The target was a type II toxin-antitoxin system RelE/ParE family toxin.

Target sequence: MPYEIVLTVEAIGDLRNLRADLRSKARSAIETYLRYEPMKVSKSRIKRLRGLLHPEYRLRVDELRVFYDIRENTVEVLAIVPKSEAEDWLEQNGEADEGSNSERSSE

Starting nanobody (VHH), numbered sequentially along the chain: EVQLVESGGGLVQPGRSLTLSCAASGFPFSLYTFGWYRQAPGKQRELVAAIEGGFKFYADSVKGRFTISRDNAKNSIYLQMNSLRPEDTALYYCAAFTFQLRKATYWGQGTQVTVSS

This is the structural model for those sequences.
């Protein structure tokens, strides 16, 4: 069963800002890898981002990284960024799954 | 001659549904990206939904309620609008984009959707 692929406002902007060849590669890879098996982890393509509530997954497309979440039968693409910006993007936009609270003994 | 013709607008009660259609002619339908925009009186035109190579976009205000689709055989684009609210009241436009997705190349004349009791 194919997933519906939906882009956020940010992701559409990212896609539109790519050079035509990179935009074509990104579109093709998203269709190829996320339409039917967006949770199929692999060494070269899809990685589950452990420790984050958002984004849940990352797709690699050459020098691009596609961050996305899966909700029911929908893949929501959150961003399409260069590899060089990926860690900064995650730091600014990622939401950690569990707290790294300092230990406090208050109730 | 390039034409985009919207239809399906009307007056409906809150909570009801409408399907808008956009018939395209006069250009290679498969080479374009399509979107639905809306404009309420006194406001700027805003992108509501878009469909690009099988990928979809929805404005936050309509996520989960609206669905965009296309039928290449009929050269048509659709907007299924469910759970309509008074704030969805607007003139709805179909637009076509080339691969330069920042600027619409062609616009329809619009179809009015009014959500009121």
């Amino acid at each position: 069963m194919p997933y519906e692929i939906v882009l956020t406002v940010e992701a559409i902007g990212d896609l539109r800002n790519l050079r035509a060849d990179l935009r074509s590669k990104a579109r093709s890879a998203i269709e190829t890898y996320l339409r039917y098996e967006p949770m199929k982890v692999s060494k070269s393509r899809i990685k589950r981002l452990r420790g984050l509530l958002h984004p849940e997954y990352r797709l690699r497309v050459d020098e691009l990284r596609v961050f996305y979440d899966i909700r029911e039968n929908t893949v929501e693409v959150l961003a399409i960024v260069p590899k060089s910006e990926a860690e900064d993007w995650l730091e600014q936009n990622g939401e950690a799954d569990e707290g790294s609270n300092s230990e406090r003994s208050s109730e | 001659e390039v034409q985009l013709v919207e239809s399906g607008g009307g007056l409906v009660q809150p909570g009801r549904s409408l399907t808008l259609s956009c018939a395209a002619s006069g250009f290679p339908f498969s080479l374009y990206t399509f979107g639905w925009y809306r404009q309420a009186p006194g406001k700027q035109r805003e992108l509501v939904a878009a469909i690009e190579g099988g990928f979809k976009f929805y404005a936050d205000s309509v996520k989960g309620r609206f669905t965009i689709s296309r039928d290449n055989a009929k050269n048509s684009i659709y907007l299924q609008m469910n759970s309509l609210r008074p704030e969805d009241t607007a003139l709805y436009y179909c637009a076509a984009f080339t691969f330069q997705l920042r600027k619409a190349t062609y616009w329809g004349q619009g179809t009015q959707v009014t959500v009121s009791s």

All structures and binding outcomes described here were computed, not measured.

## Variant 1: E52N

The CDR2 glutamate E52 was changed to asparagine. Its contacts were unknown, because the starting nanobody, which served as the first reference, could not be placed reliably on the target. Of the two designs, the reference was the better predicted binder, and it was retained. The variant was also poorly placed, so no contact explained the difference.

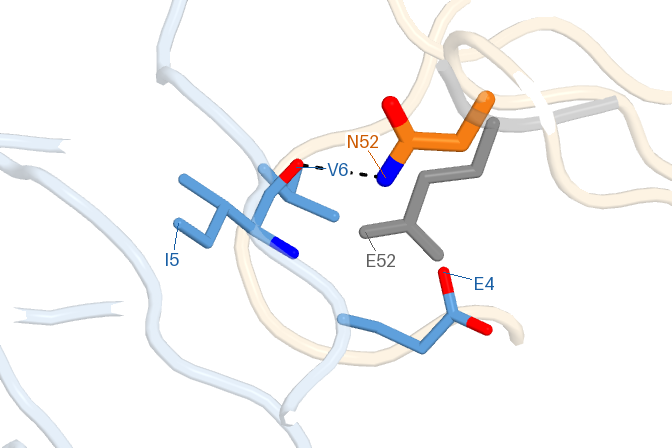
E52N near target E4, I5 and V6, with the earlier binder superposed on the new pose (old side chain gray, new side chain orange, target residues blue). Only one of the repeated predictions is pictured each time, with dashes for its possible hydrogen bonds; the text counts only contacts that most of the models share.

## Variant 2: F55V

F55 in CDR2, whose partners were likewise undefined, was replaced by the smaller, β-branched valine. With F55V, the nanobody was predicted to hold the target less firmly. No dependable binding mode emerged to suggest a cause, and the mutation was discarded.

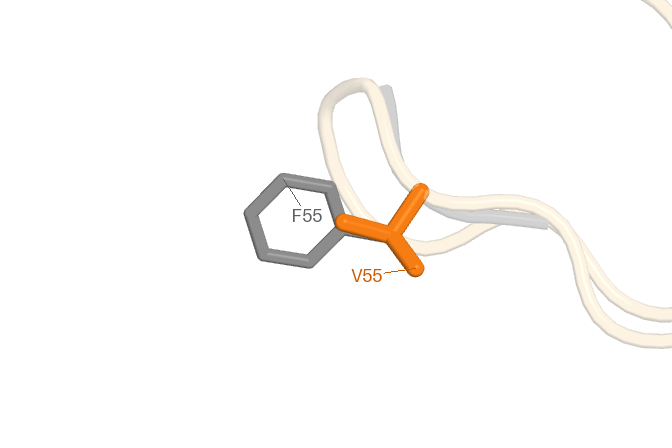
F55V, with the earlier binder superposed on the new pose.

## Variant 3: L101R

L101 in CDR3, which had no assignable contacts, was changed to arginine. The mutation was expected to make binding stronger, and the variant became the reference. The nanobody now adopted a credible pose, although R101 only grazed target R16. A marginal contact between like charges did not account for the gain.

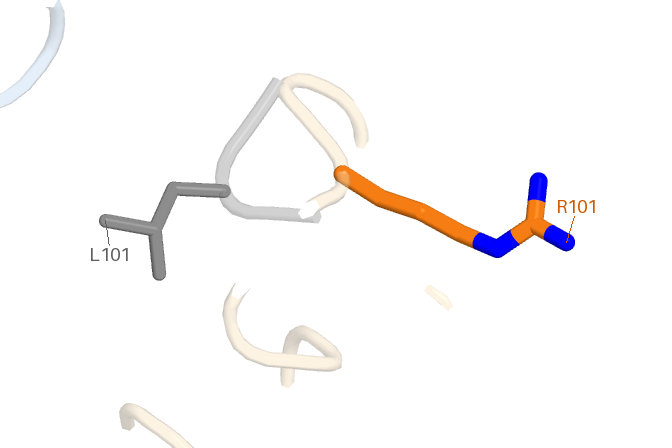
L101R, with the earlier binder superposed on the new pose.

## Variant 4: R101S

Binder R101, in glancing contact with target R16, was shortened to serine. Following R101S, predicted binding was reduced, and arginine was kept. The pose became uncertain again, as it had been with leucine. Arginine's length or charge may have helped to settle the loop, but the contacts did not show how.

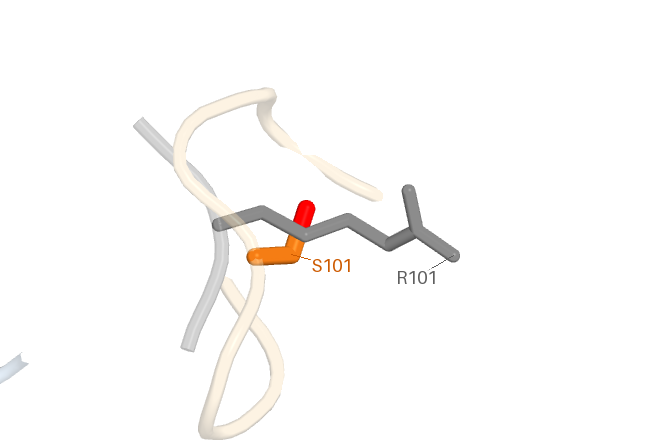
R101S in the binder's CDR3.

## Variant 5: E52F, F55L, F99P, Q100N

E52F and F55L in CDR2 were combined with F99P and Q100N in CDR3. In the reference, E52 formed a salt bridge with target R27, and F55 rested against target I5, L7, R27 and I30. F99 lay against target L15, while Q100 skimmed target R16 and R23. Modelled in complex with the target, the variant appeared to be a far weaker binder, and it was discarded. It had no reliable pose, and the loss could not be assigned to any one mutation.

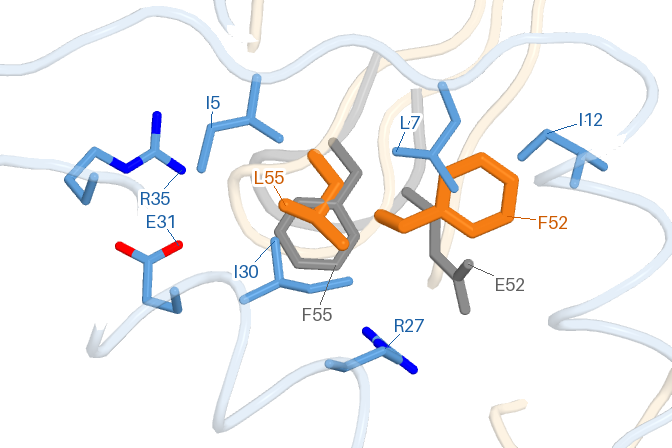
F55L and E52F with target I5, L7, I12, R27, I30, E31 and R35.

## Variant 6: E52L

Binder E52, the salt-bridge partner of target R27, was changed to leucine. With E52L in place, the nanobody plausibly bound better according to the prediction, and this variant became the reference. L52 gave up the salt bridge and settled against I12 on a target helix. Burying aliphatic surface may have been worth more than an ion pair, whose partners must shed water to meet. Removal of the charge alone seemed an unlikely explanation, since asparagine had fared worse than glutamate, albeit in the starting background.

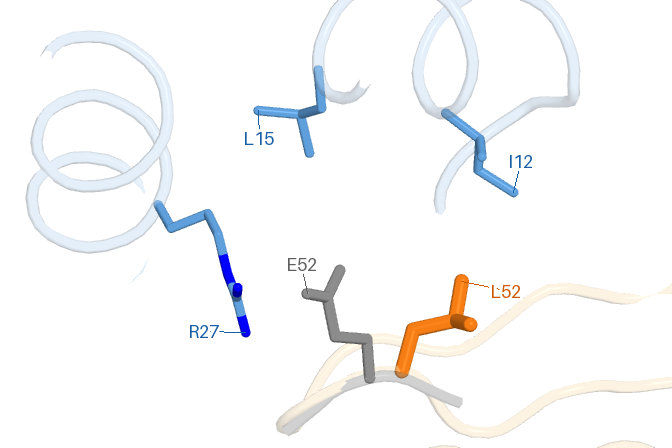
E52L with target I12, L15 and R27.

## Variant 7: Q100G

Q100 in CDR3, which now leaned on target R23, was replaced by glycine. Between the reference and the Q100G variant, the better computed binder was the reference, which was kept. G100 only brushed target R16, and close contact with that arginine passed from binder F99 to binder R102. Losing the side chain against R23, together with glycine's greater flexibility, may have loosened the fit of this version of the loop.

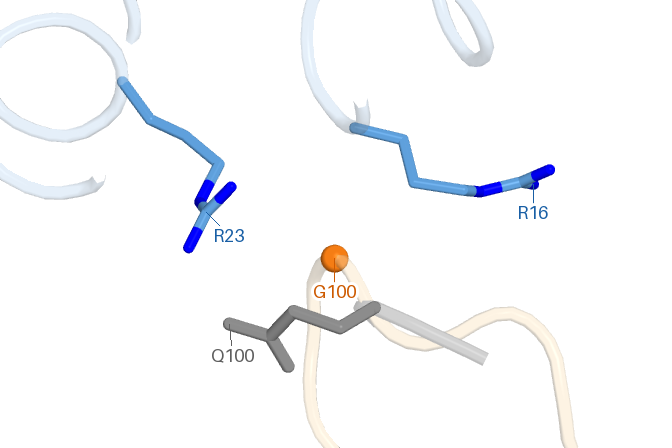
Q100G with target R16 and R23.

## Variant 8: F55L, F99N, Q100G, A104P

F55L was combined with the CDR3 mutations F99N, Q100G and A104P. In the reference, F55 covered target I5, L7, R27 and I30, while F99 lay against target L15, R16 and R23 and made a backbone hydrogen bond to R16. Q100 contacted target R23, and A104 had no persistent partner. With these mutations, the nanobody was predicted to hold the target less firmly, and the set was rejected.

L55 preserved the contacts of F55. N99 merely grazed target R23, G100 skimmed target R16 and R23, and P104 remained unengaged, although binder F97 gained contact with target R16. The sparser CDR3 interface was a plausible cause, but the individual effects were not separable.

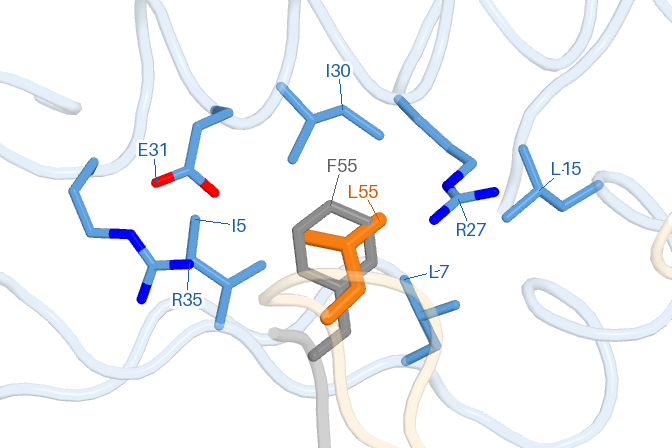
F55L with target I5, L7, L15, R27, I30, E31 and R35.

## Variant 9: K56F

K56 in CDR2 was changed to phenylalanine. The lysine lay along target E4 and formed a salt bridge with it, while its backbone was hydrogen-bonded to that of I5 and L7 in a target strand. K56F was expected to make binding much weaker, and lysine was retained. The variant could not be positioned with confidence. Phenylalanine cannot form the salt bridge, and its loss may also have destabilized the adjoining backbone pairing.

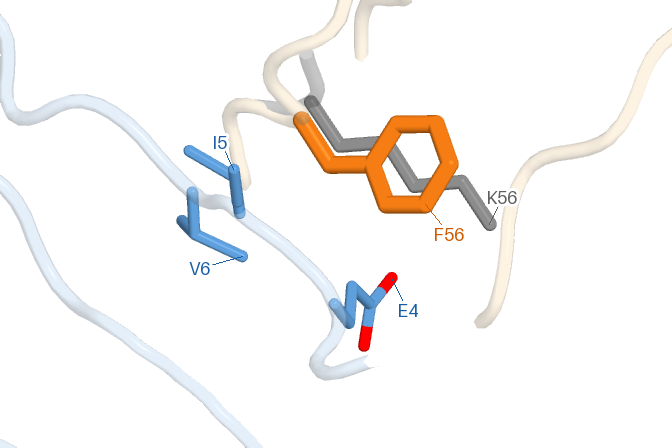
K56F near target E4, I5 and V6, with the variant superposed on the earlier design's pose.

## Variant 10: F55N

Binder F55, seated against target I5, L7, R27 and I30, was replaced by asparagine. Following F55N, computed binding was greatly reduced, and the reference stood. The model no longer settled on a binding mode. A short, polar amide was probably a poor match for this largely aliphatic patch. The earlier result with valine suggested that reach or shape mattered as well as hydrophobicity.

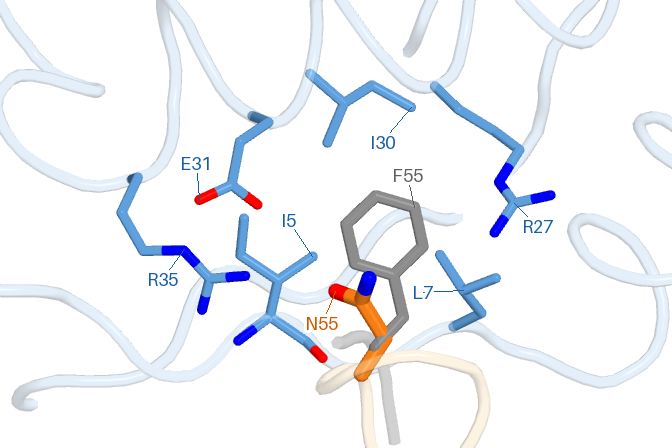
F55N near target I5, L7, R27, I30, E31 and R35, with the variant superposed on the earlier design's pose.

## Variant 11: F55W, K56V, Y58L, Q100D

The CDR2 mutations F55W, K56V and Y58L were introduced together with Q100D in CDR3. In the reference, F55 occupied the patch around target I5 and I30, and K56 engaged target E4 and the strand backbone. Y58 was hydrogen-bonded to target E4 and rested on V6, while Q100 contacted target R23. In the modelled complex, the variant seemed a much weaker binder, and it was not carried forward.

Its pose was too uncertain for contacts to be assigned. The side chains that had bonded to target E4 were gone, which offered one explanation, although the bulkier tryptophan or the new aspartate could also have contributed.

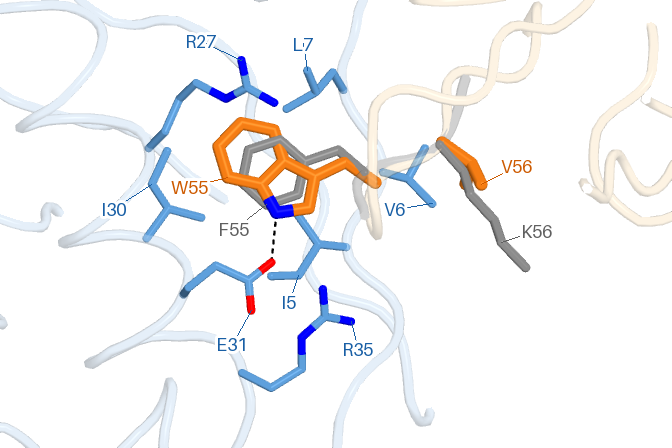
F55W and K56V with target I5, V6, L7, R27, I30, E31 and R35.

## Variant 12: T33D

T33 in CDR1, which made no consistent contact with the target, was changed to aspartate. With T33D in place, the prediction pointed to better binding, and the variant became the reference. D33 also lacked a stable partner in this model, so direct contacts did not explain the gain. A negative charge may have complemented the target's arginine-rich helical surface at longer range.

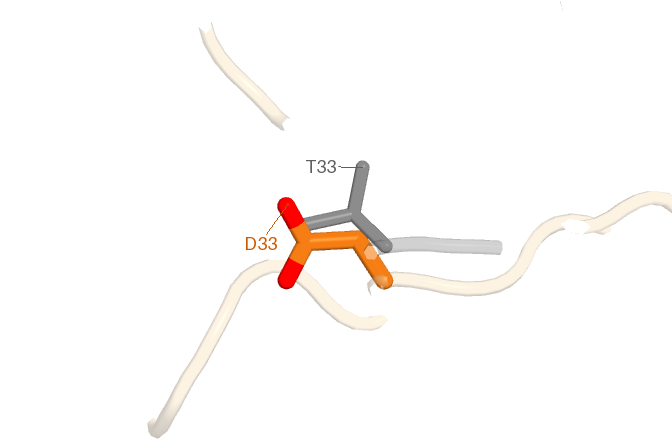
T33D in the binder's CDR1.

## Variant 13: G53D

G53 in CDR2, in slight contact with target R27, was replaced by aspartate. Of the two designs, the reference was by far the better predicted binder, and glycine was kept. D53 did form a salt bridge with target R27, so the new contact gave no account of the loss. The loop may have needed glycine's small size or its access to unusual backbone angles.

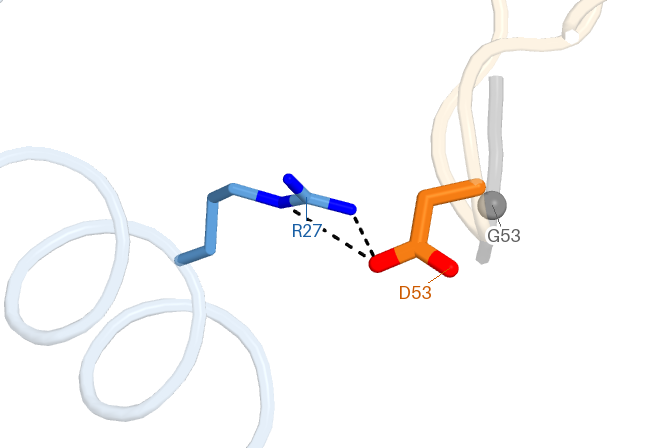
G53D with target R27.

## Variant 14: F55L, F97V, Q100G, R102S

F55L was combined with F97V, Q100G and R102S in CDR3. In the reference, F55 lay against target I5, L7, R27 and I30, and F97 had no lasting contact. Q100 and R102 only brushed target R23 and R16, respectively. With these mutations, the nanobody was predicted to hold the target more firmly, and all four were carried into the new reference.

L55 retained target I5, R27 and I30 but not L7, and V97 remained unengaged. G100 grazed target R16 and R23, and S102 grazed R16. These similar contacts did not explain the improvement. Removing a positive charge near target R16 may have eased repulsion, but no mutation could be credited individually. Q100G had been unfavorable alone, so its cost was either outweighed here or dependent on the surrounding sequence.

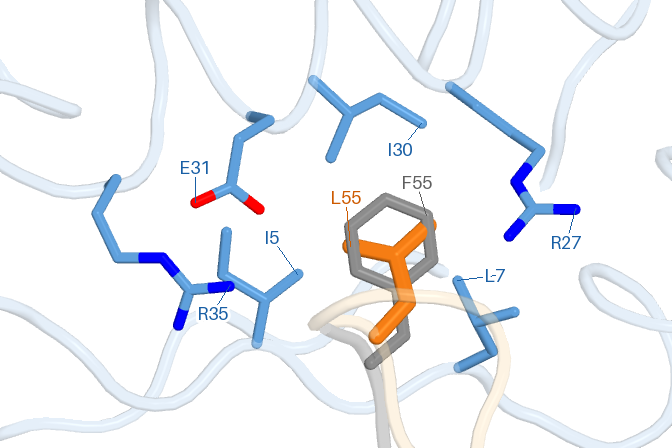
F55L with target I5, L7, R27, I30, E31 and R35.

## Variant 15: F99P

F99 in CDR3, by now only in marginal contact with target R23 and R27, was changed to proline. This mutation was expected to strengthen binding, and the variant became the reference. P99 had no regular target partner, but its neighbor G100 gained a backbone hydrogen bond to target R23. Proline restricts backbone rotation and may have held the loop in a shape suited to that bond, at little cost once the phenylalanine was largely disengaged. Any such benefit in variant 5 could have been masked by the other mutations or the different background.

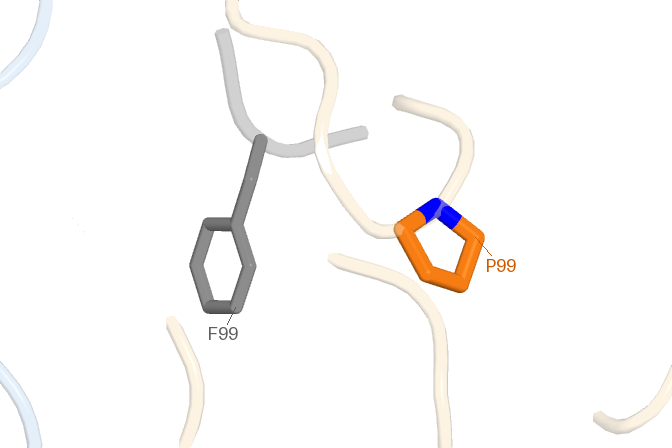
F99P, with the earlier binder superposed on the new pose.

## Variant 16: K56W

Binder K56, still salt-bridged to target E4 and paired with the backbone of target I5 and L7, was replaced by tryptophan. Following K56W, predicted binding was sharply reduced, and the mutation was rejected. No trustworthy pose remained. As with phenylalanine, a large neutral ring probably could not substitute for a flexible, positively charged side chain beside target E4.

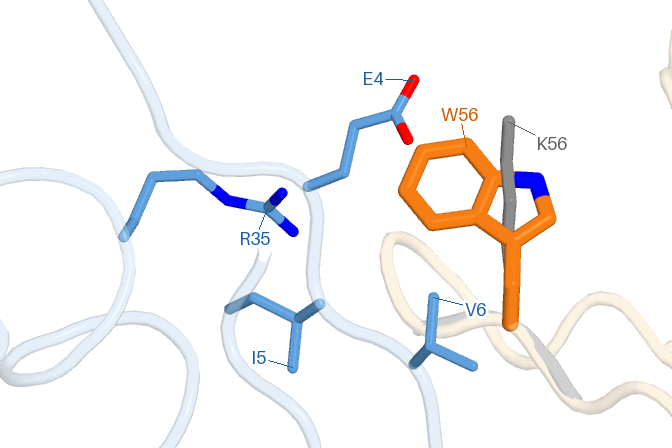
K56W with target E4, I5, V6 and R35.

## Final design

The best design overall was variant 15, which carried T33D, E52L, F55L, F97V, F99P, Q100G, L101R and R102S. It was predicted to bind far better than the starting nanobody, and its interface was modelled with confidence.

Final sequence: EVQLVESGGGLVQPGRSLTLSCAASGFPFSLYDFGWYRQAPGKQRELVAAILGGLKFYADSVKGRFTISRDNAKNSIYLQMNSLRPEDTALYYCAAVTPGRSKATYWGQGTQVTVSS

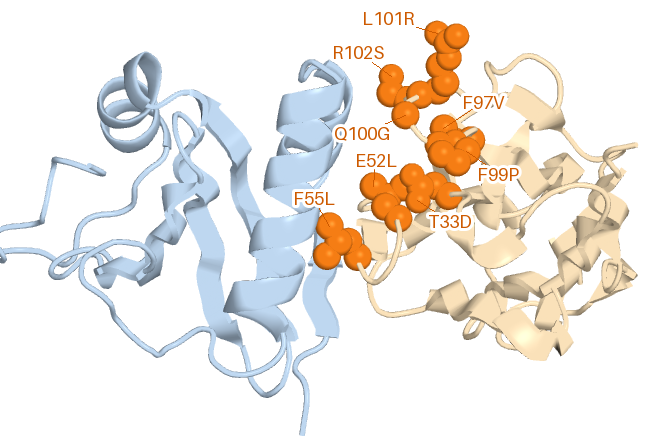
The whole final complex, with the target in pale blue, the binder in pale orange and the side chains that differ from the start as orange spheres.

## Features favored by the predictions

CDR2 carried the core of the modelled interface. The predictions favored lysine at binder position 56, bridging to target E4 while its backbone paired with target I5 and L7. They also favored leucine at 52 against target I12, glycine at 53, and phenylalanine or leucine at 55 against target I5, R27 and I30. Binder F57 rested on target T8, V9 and I12, G54 made a backbone hydrogen bond to target R35, and framework K63 formed a salt bridge with target E76, although these positions were never varied.

Toward the target's helical arginines, the predictions favored aspartate at binder position 33, which formed a salt bridge with target R27 in the final model. In CDR3, proline at 99 was favored beside G100, whose backbone bonded to target R23, while S102 lay against target R16. The glycine and serine were supported only as part of a group of mutations, and arginine was preferred at 101 for reasons the contacts did not reveal.

The predictions argued against aromatic residues at binder position 56, asparagine or valine at 55, asparagine at 52, serine at 101, and aspartate at 53, even though that aspartate formed a salt bridge with the target.